Side-chain changes in a minibinder against bacterial translation initiation factor IF-3

The target, IF-3, has the sequence MRSGIRLKVNREIRAPRVRVITHTGEQIGVLTLHEALARAEEEGLDLVEISSGSNPPVCKIINYGKFRYDQTKREKESKKAQHQVKVKEIKIKPNIDIHDLETKIRHAREFITKGNKVKVTCMFRGREMAHPEIGDKLLRKVCEDLDDIAMVESPSKLFGRMLIVILAPGGKKKKEGAKLGSEEQPAREEESA

The starting minibinder has the sequence GEDEEDRFLEFATEQYTSGLFTEEEVQRAIKRFMEYMEQGIDLGSPEEAFYFFIFILREEEEQ

Co-folded model of the target and the binder:
Amino acid sequence: MRSGIRLKVNREIRAPRVRVITHTGEQIGVLTLHEALARAEEEGLDLVEISSGSNPPVCKIINYGKFRYDQTKREKESKKAQHQVKVKEIKIKPNIDIHDLETKIRHAREFITKGNKVKVTCMFRGREMAHPEIGDKLLRKVCEDLDDIAMVESPSKLFGRMLIVILAPGGKKKKEGAKLGSEEQPAREEESA
Amino acid sequence: GEDEEDRFLEFATEQYTSGLFTEEEVQRAIKRFMEYMEQGIDLGSPEEAFYFFIFILREEEEQ
């Protein structure tokens, strides 16, 4: 549990009626507190008040001890993963200008060079949702500009209005030898004059 | 509003980007969360909404 929150459990719940969701996620509907407590007891579980600000409050029937244990375990796992590999975030608006975009790319490059992964996000709002290709183009450009030092770990994915790509260290190295194939001017700009 | 949805999406996608849950689990949990909201469940604060989403997400992980 993140600090400062204590969920009301069983007898701590004071509302006379509550909306109940079962352990399997099924919404039973609104019950009296007595009925909800009896239902949780029949299943050998706890009645937990998830939302006190709702009317009626929302409760879920779960094993509260297990929930708290799993939450603590997940928090420890998250800290362990973060300690090994950090993920930095770069937020890009669909209407970003080129100078701001170059600055974001430079920051992403610094993060990658230090061994971090980079989460690049584009959040659409209002009329921007009619043109998702703009965000796709922006994220593609970021990936291309960084492909010398980063690889795409997670390709572009849309979660609701948020477009995300994840980059990790390990891109293509620039071929120093590619300079040996130096560009010759194409001598073929024929101009009839 | 959009501000509340933005905060929710940021929280939900962190469950994916942190490596704790798969994309499929997070996408399904987002879909179910939105369905609950459409059914009239009103969660009183962003933090309560986050806890509710975690409940859903764990059910998807167990599937």
């Amino acid at each position: 549990m993140r600090s400062g929150i204590r969920l009301k459990v069983n007898r701590e719940i004071r509302a006379p009626r509550v909306r109940v969701i079962t352990h399997t996620g099924e919404q039973i509907g609104v019950l009296t507190l007595h009925e909800a407590l009896a239902r949780a007891e029949e299943e050998g579980l706890d009645l937990v008040e998830i939302s006190s600000g709702s009317n009626p409050p929302v409760c879920k029937i779960i094993n509260y001890g297990k929930f708290r244990y799993d939450q603590t375990k997940r928090e420890k796992e998250s800290k362990k993963a973060q300690h090994q590999v950090k993920v930095k975030e770069i937020k890009i608006k669909p209407n970003i200008d080129i100078h701001d975009l170059e600055t974001k790319i430079r920051h992403a490059r610094e993060f990658i060079t230090k061994g971090n992964k980079v989460k690049v996000t584009c959040m659409f709002r209002g009329r921007e949702m009619a043109h998702p290709e703009i965000g796709d183009k922006l994220l593609r450009k970021v990936c291309e500009d960084l492909d010398d030092i980063a690889m795409v770990e997670s390709p572009s994915k849309l979660f609701g209005r948020m477009l995300i790509v994840i980059l990790a260290p390990g891109g293509k190295k620039k071929k120093e030898g590619a300079k040996l194939g130096s560009e010759e001017q194409p001598a073929r700009e024929e101009e009839s004059a | 509003g959009e501000d509340e949805e933005d905060r929710f999406l940021e929280f939900a996608t962190e469950q994916y980007t942190s490596g704790l849950f798969t994309e499929e689990e997070v996408q399904r949990a987002i879909k179910r969360f939105m369905e609950y909201m459409e059914q009239g469940i009103d969660l009183g604060s962003p933090e309560e909404a986050f806890y509710f989403f975690i409940f859903i997400l764990r059910e998807e992980e167990e599937q």

The binder's three helices span two regions of the target. Helix 1 and the start of helix 2 lie against a sheet where the target's Phe159, Met162, Ile164 and Ile166 form a hydrophobic patch bordered by basic residues. Helix 3 meets a second patch around the target's Ile5, Ile50, Ile62 and Phe67. All structures and binding outcomes described here come from a predictive model, not from measurement. Each candidate is compared with the working design, the best sequence up to that point.

The first candidate, Q27F with Y51A and F52M, is predicted to leave binding about the same. Binder position 27 gives up a hydrogen bond to the backbone of target Leu158, while positions 51 and 52 trade the target's Ile5 and Ile21 for Phe67, Gln71 and Ile62. These exchanges may offset one another.

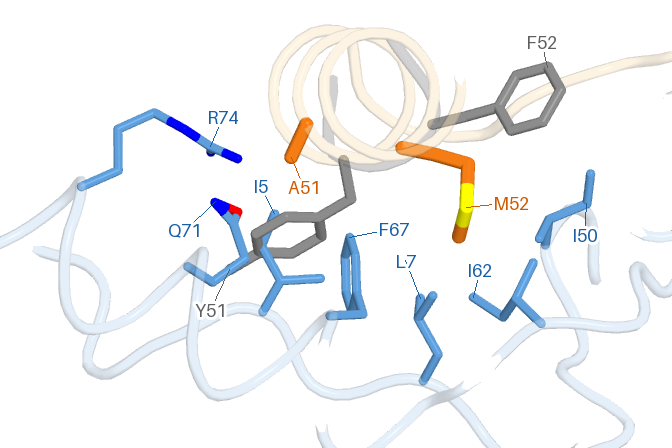
Y51A and F52M near target Ile50 and Phe67, with the old binder laid onto the new pose, old side chains gray, new ones orange and target residues blue. Dashes in these pictures mark polar contacts in a single prediction; the text counts only contacts that most of the models share.

L9K is predicted to impair binding severely. The binder's Leu9 rests against target Gly160, and with lysine there the binder cannot be placed reliably. A positive charge probably fits poorly between the hydrophobic patch and target Arg161.

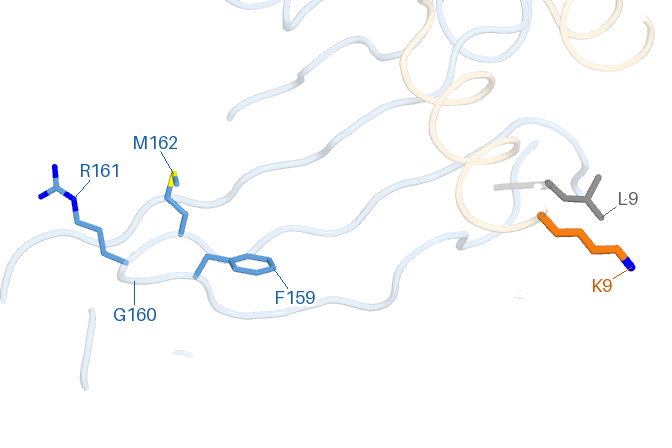
L9K beside target Phe159, Gly160, Arg161 and Met162.

Together, E5V, D6P and I54V greatly impair predicted binding. The binder's Glu5 and Asp6 had formed salt bridges with target Arg161, and Asp6 also with Arg125, whereas binder Ile54 had no stable contact. No dependable complex emerges. Lost charge pairing and a proline that disturbs helix 1 are both plausible causes.

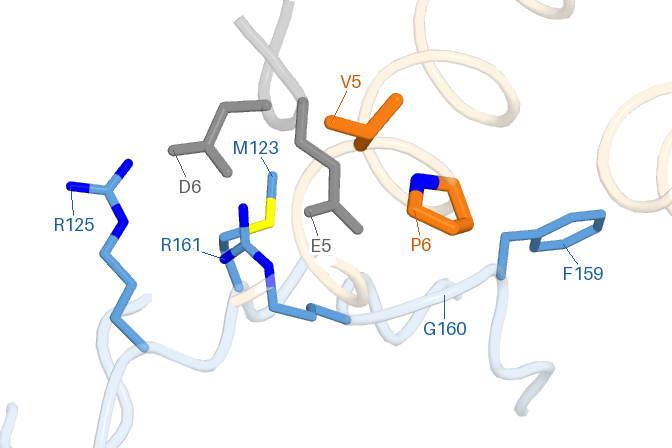
D6P and E5V near target Arg125 and Arg161, with the variant laid onto the earlier pose.

With E2Y, predicted binding is essentially unchanged. A backbone hydrogen bond to target Arg161 gives way to contact with Arg125, suggesting that this end of the binder is tolerant.

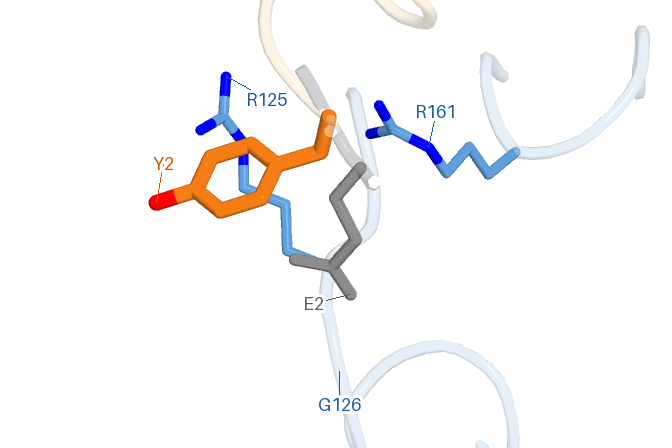
E2Y beside target Arg125 and Arg161.

The combination of D6A, R32K and E61K is expected to impair binding sharply, and its placement is uncertain. It removes the acids that paired with the target's Arg125, Arg161 and Arg74, while binder Arg32 had only grazed target Gly25. Both candidates lacking the binder's Asp6 fare badly, which implicates that residue, although neither isolates it.

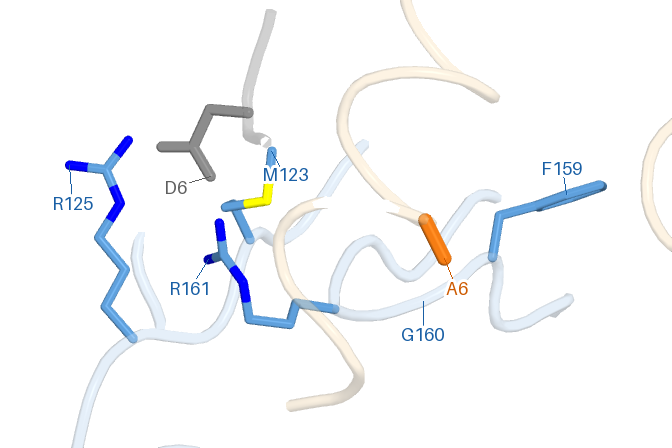
D6A near target Met123, Arg125 and Arg161, with the variant laid onto the earlier pose.

Pairing E48F with E61A makes little difference to predicted binding. The binder's Phe48 replaces a hydrogen bond to target Ser52 with hydrophobic contact to Ile5, Leu7, Ile50 and Phe67, but binder Ala61 cannot keep the salt bridge to target Arg74. A gain and a loss may cancel here.

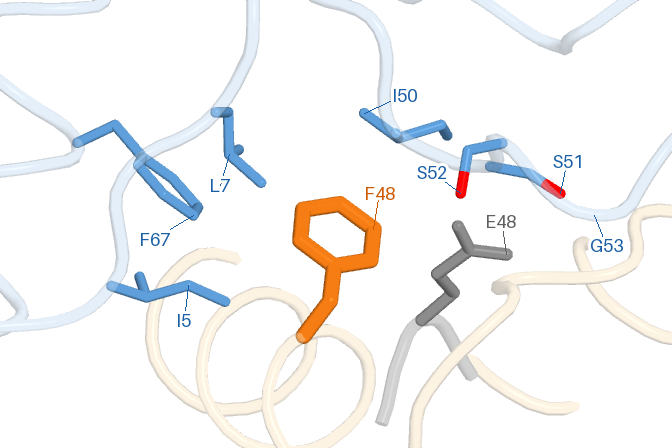
E48F among target Ile5, Leu7, Ile50 and Phe67.

Y16N strongly impairs predicted binding. The binder's Tyr16 hydrogen-bonds to target Ser154 and lies against Phe159. Asparagine, which yields no trustworthy placement, is probably too short to do both.

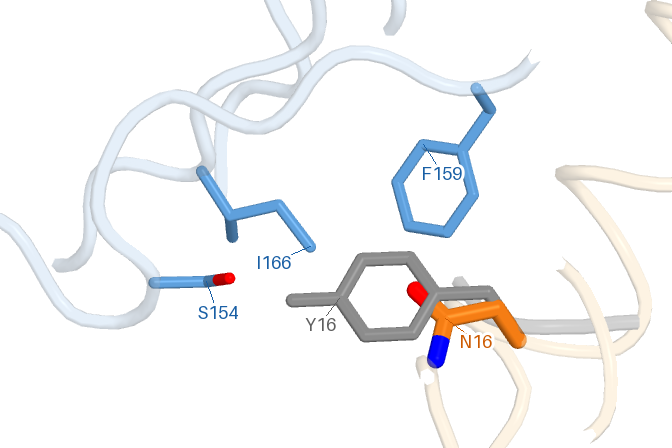
Y16N beside target Ser154, Phe159 and Ile166.

A candidate carrying T17Y, S18V and R58N is predicted to bind much as the working design does. Binder Tyr17 exchanges target Lys119 for Phe159 and Ile164, and binder Val18 reaches target Ala81. Against this, position 58 largely withdraws from target Phe67 and Asp70, and the hydrogen bond to target Ser154 and salt bridge to target Arg74 disappear.

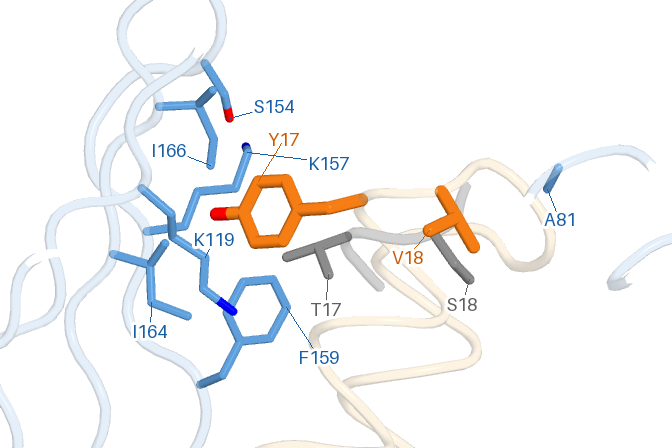
T17Y and S18V near target Ala81, Phe159, Ile164 and Ile166.

For Y16S, the prediction is greatly impaired binding, with no well-defined complex. Serine retains a hydroxyl but lacks the ring, so the tyrosine's reach and its contact with target Phe159 seem to matter more than a polar group alone.

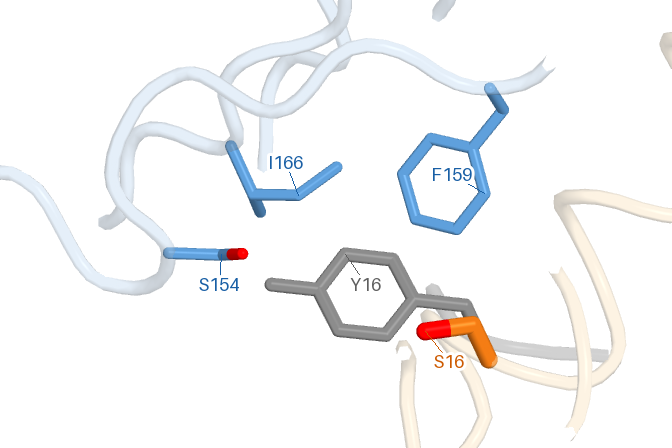
Y16S beside target Ser154, Phe159 and Ile166.

T17Q with F52N is predicted to impair binding. Binder Gln17 keeps target Ile166 and swaps Lys119 for Val87. Binder Asn52 keeps target Ile50 but loses Ile21, and the binder's nearby Phe55 leaves target Ile50 and Lys60. A polar amide in this hydrophobic patch is a likely cost, though the two changes are not separated.

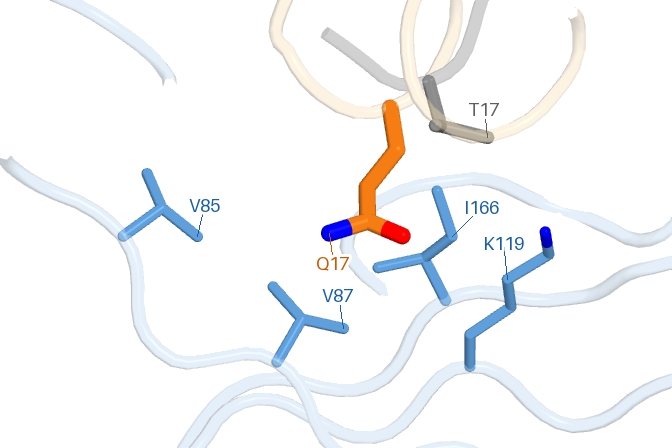
T17Q near target Val87, Lys119 and Ile166.

Predicted binding holds steady with E48Q. The glutamine only brushes the target and loses the hydrogen bond to its Ser52, so neither that bond nor the negative charge appears important.

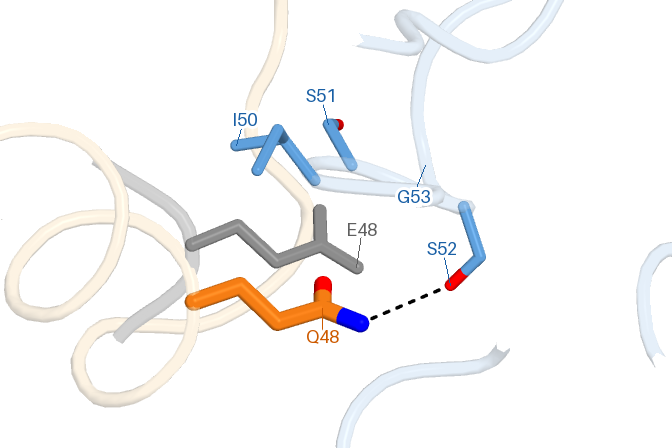
E48Q beside target Ile50, Ser51 and Ser52.

S18L is predicted to improve binding. Where the binder's Ser18 had no stable partner, leucine reaches target Gln82 and Val85, and the binder's Tyr16 and Thr17 gain contact with target Ile166 and Val87, respectively. The larger nonpolar side chain probably extends the buried face of helix 1, outweighing hydrogen bonds lost elsewhere. S18L enters the working design.

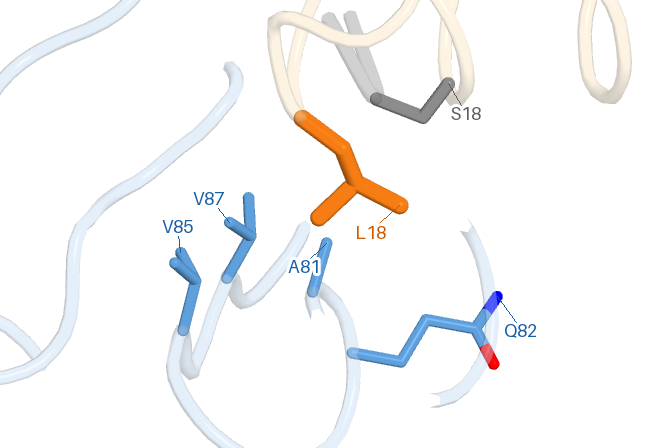
S18L among target Ala81, Gln82, Val85 and Val87.

Adding E2I and L9G severely impairs predicted binding. Binder position 2 loses the salt bridge it makes to target Arg125 in the working design, and position 9, previously in light contact with target residues 159 to 162, now only skims Met162. Glycine may also destabilize helix 1. The earlier single changes point toward position 9 as the main cause, without proving it.

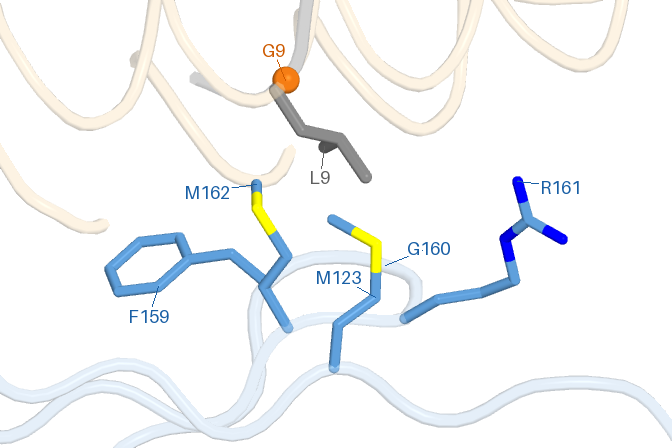
L9G near target Met123, Phe159 and Met162.

E2Q, E23Y and F52E together are expected to impair binding greatly. The salt bridges from binder positions 2 and 23 to target Arg125 and Lys157 are lost, although the new tyrosine hydrogen-bonds to the backbone of target Leu158. Binder position 52 shifts from target Ile50 to Phe67, where burying a carboxylate is probably costly.

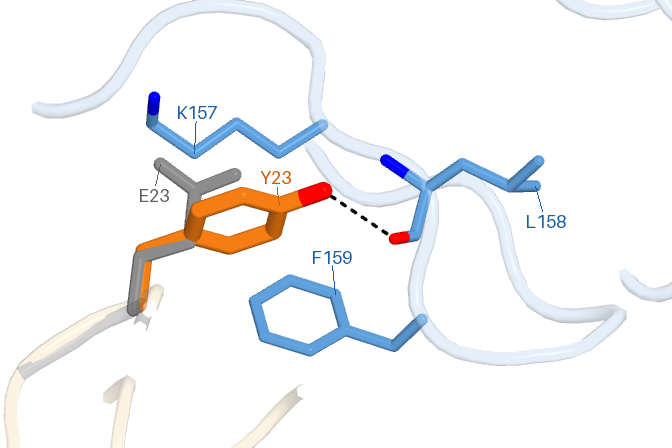
E23Y beside target Lys157, Leu158 and Phe159.

F55K with R58Q impairs predicted binding, and the binder adopts a different pose. Its Phe55 had rested on target Phe67; the lysine instead pairs with target Asp46, while the glutamine hydrogen-bonds to target Arg6 and Arg68. These polar contacts apparently do not make up for the original arrangement.

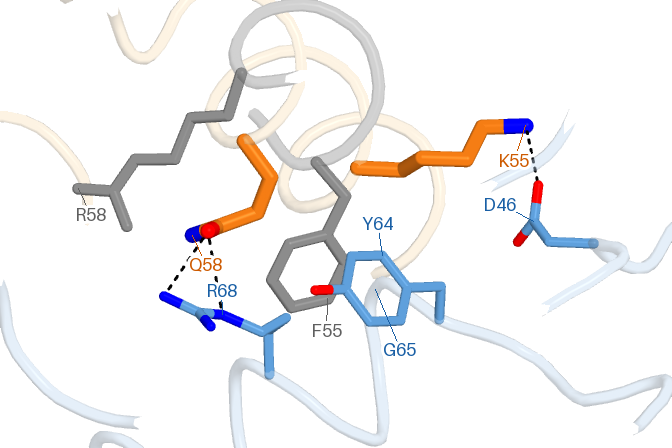
F55K and R58Q near target Asp46 and Arg68, with the old binder laid onto the new pose.

The pair E14D and Y51N is predicted to improve binding. Binder position 14 trades a hydrogen bond to target Gln82 for a salt bridge to Lys119, despite approaching the like charge of Glu89. Binder position 51 leaves target Ile5 to touch Phe67 and hydrogen-bond to Gln71. Either change could be responsible, and both are carried forward.

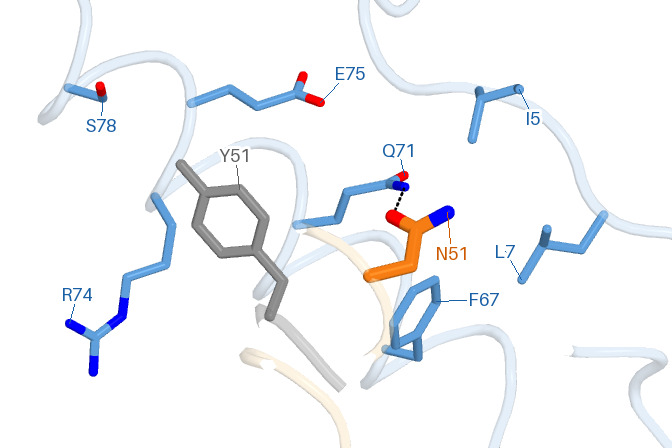
Y51N near target Ile5, Phe67 and Gln71.

Combining E48F, N51Y and F53I is predicted to improve binding greatly, and all three are kept. Binder Phe48 exchanges the hydrogen bond to target Ser52 for contact with Ile5, Leu7 and Phe67. The restored binder Tyr51 now lies along target Gln71, Arg74 and Glu75, away from its original partner Ile5. Binder position 53 has no stable target contact before or after, so contacts do not explain any part it plays. Because E48F gave no net gain alongside E61A, its value may depend on the surrounding sequence.

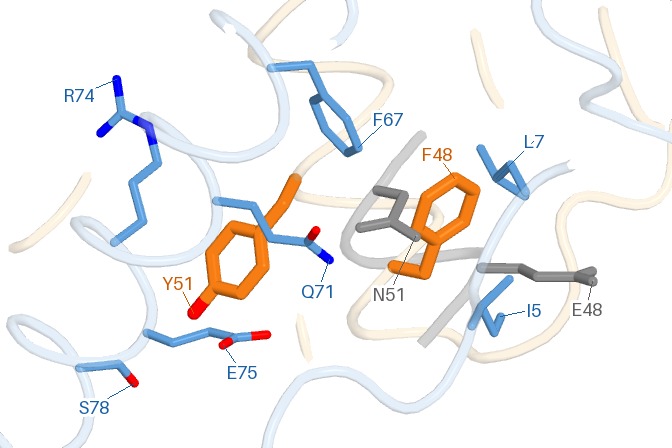
N51Y and E48F near target Ile5, Leu7, Phe67, Gln71 and Arg74.

This candidate is the best of the series and is predicted to bind far better than the start, from which it differs by E14D, S18L, E48F and F53I. Its sequence is GEDEEDRFLEFATDQYTLGLFTEEEVQRAIKRFMEYMEQGIDLGSPEFAFYFIIFILREEEEQ

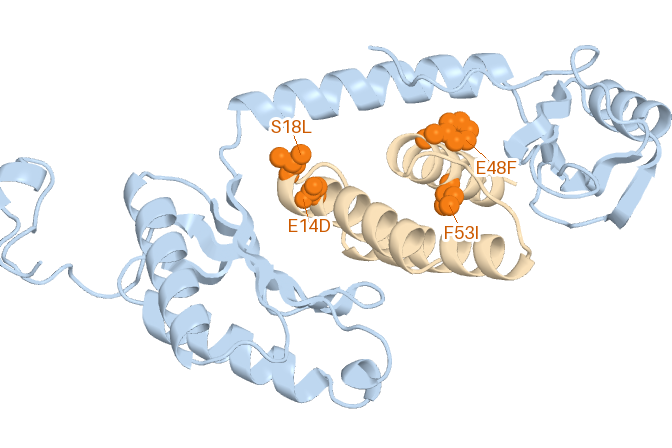
The whole final complex, with the target pale blue, the binder pale orange and side chains that differ from the start as orange spheres.

On helix 1, the predictions favor a hydrophobic face flanked by acids. The binder's Leu9 sits by target Met123, its Tyr16 covers target Phe159 while bonding to Ser154, and its Leu18 extends the face to target Val85. These three positions have the firmest support, since each was changed alone. Acids at binder positions 5, 6, 10 and 14, and at 23 on helix 2, complement the target's Arg161, Arg125, Lys91, Lys119 and Lys157.

On helix 3, the predictions favor large nonpolar side chains at binder positions 48, 52 and 55 around target Phe67, with tyrosine at the more tolerant position 51, although this evidence comes from combined changes. They disfavor lysine or glycine at binder position 9 and small polar residues at 16 and, less certainly, removing the acid at 6 or placing polar or charged groups at 52 and 55.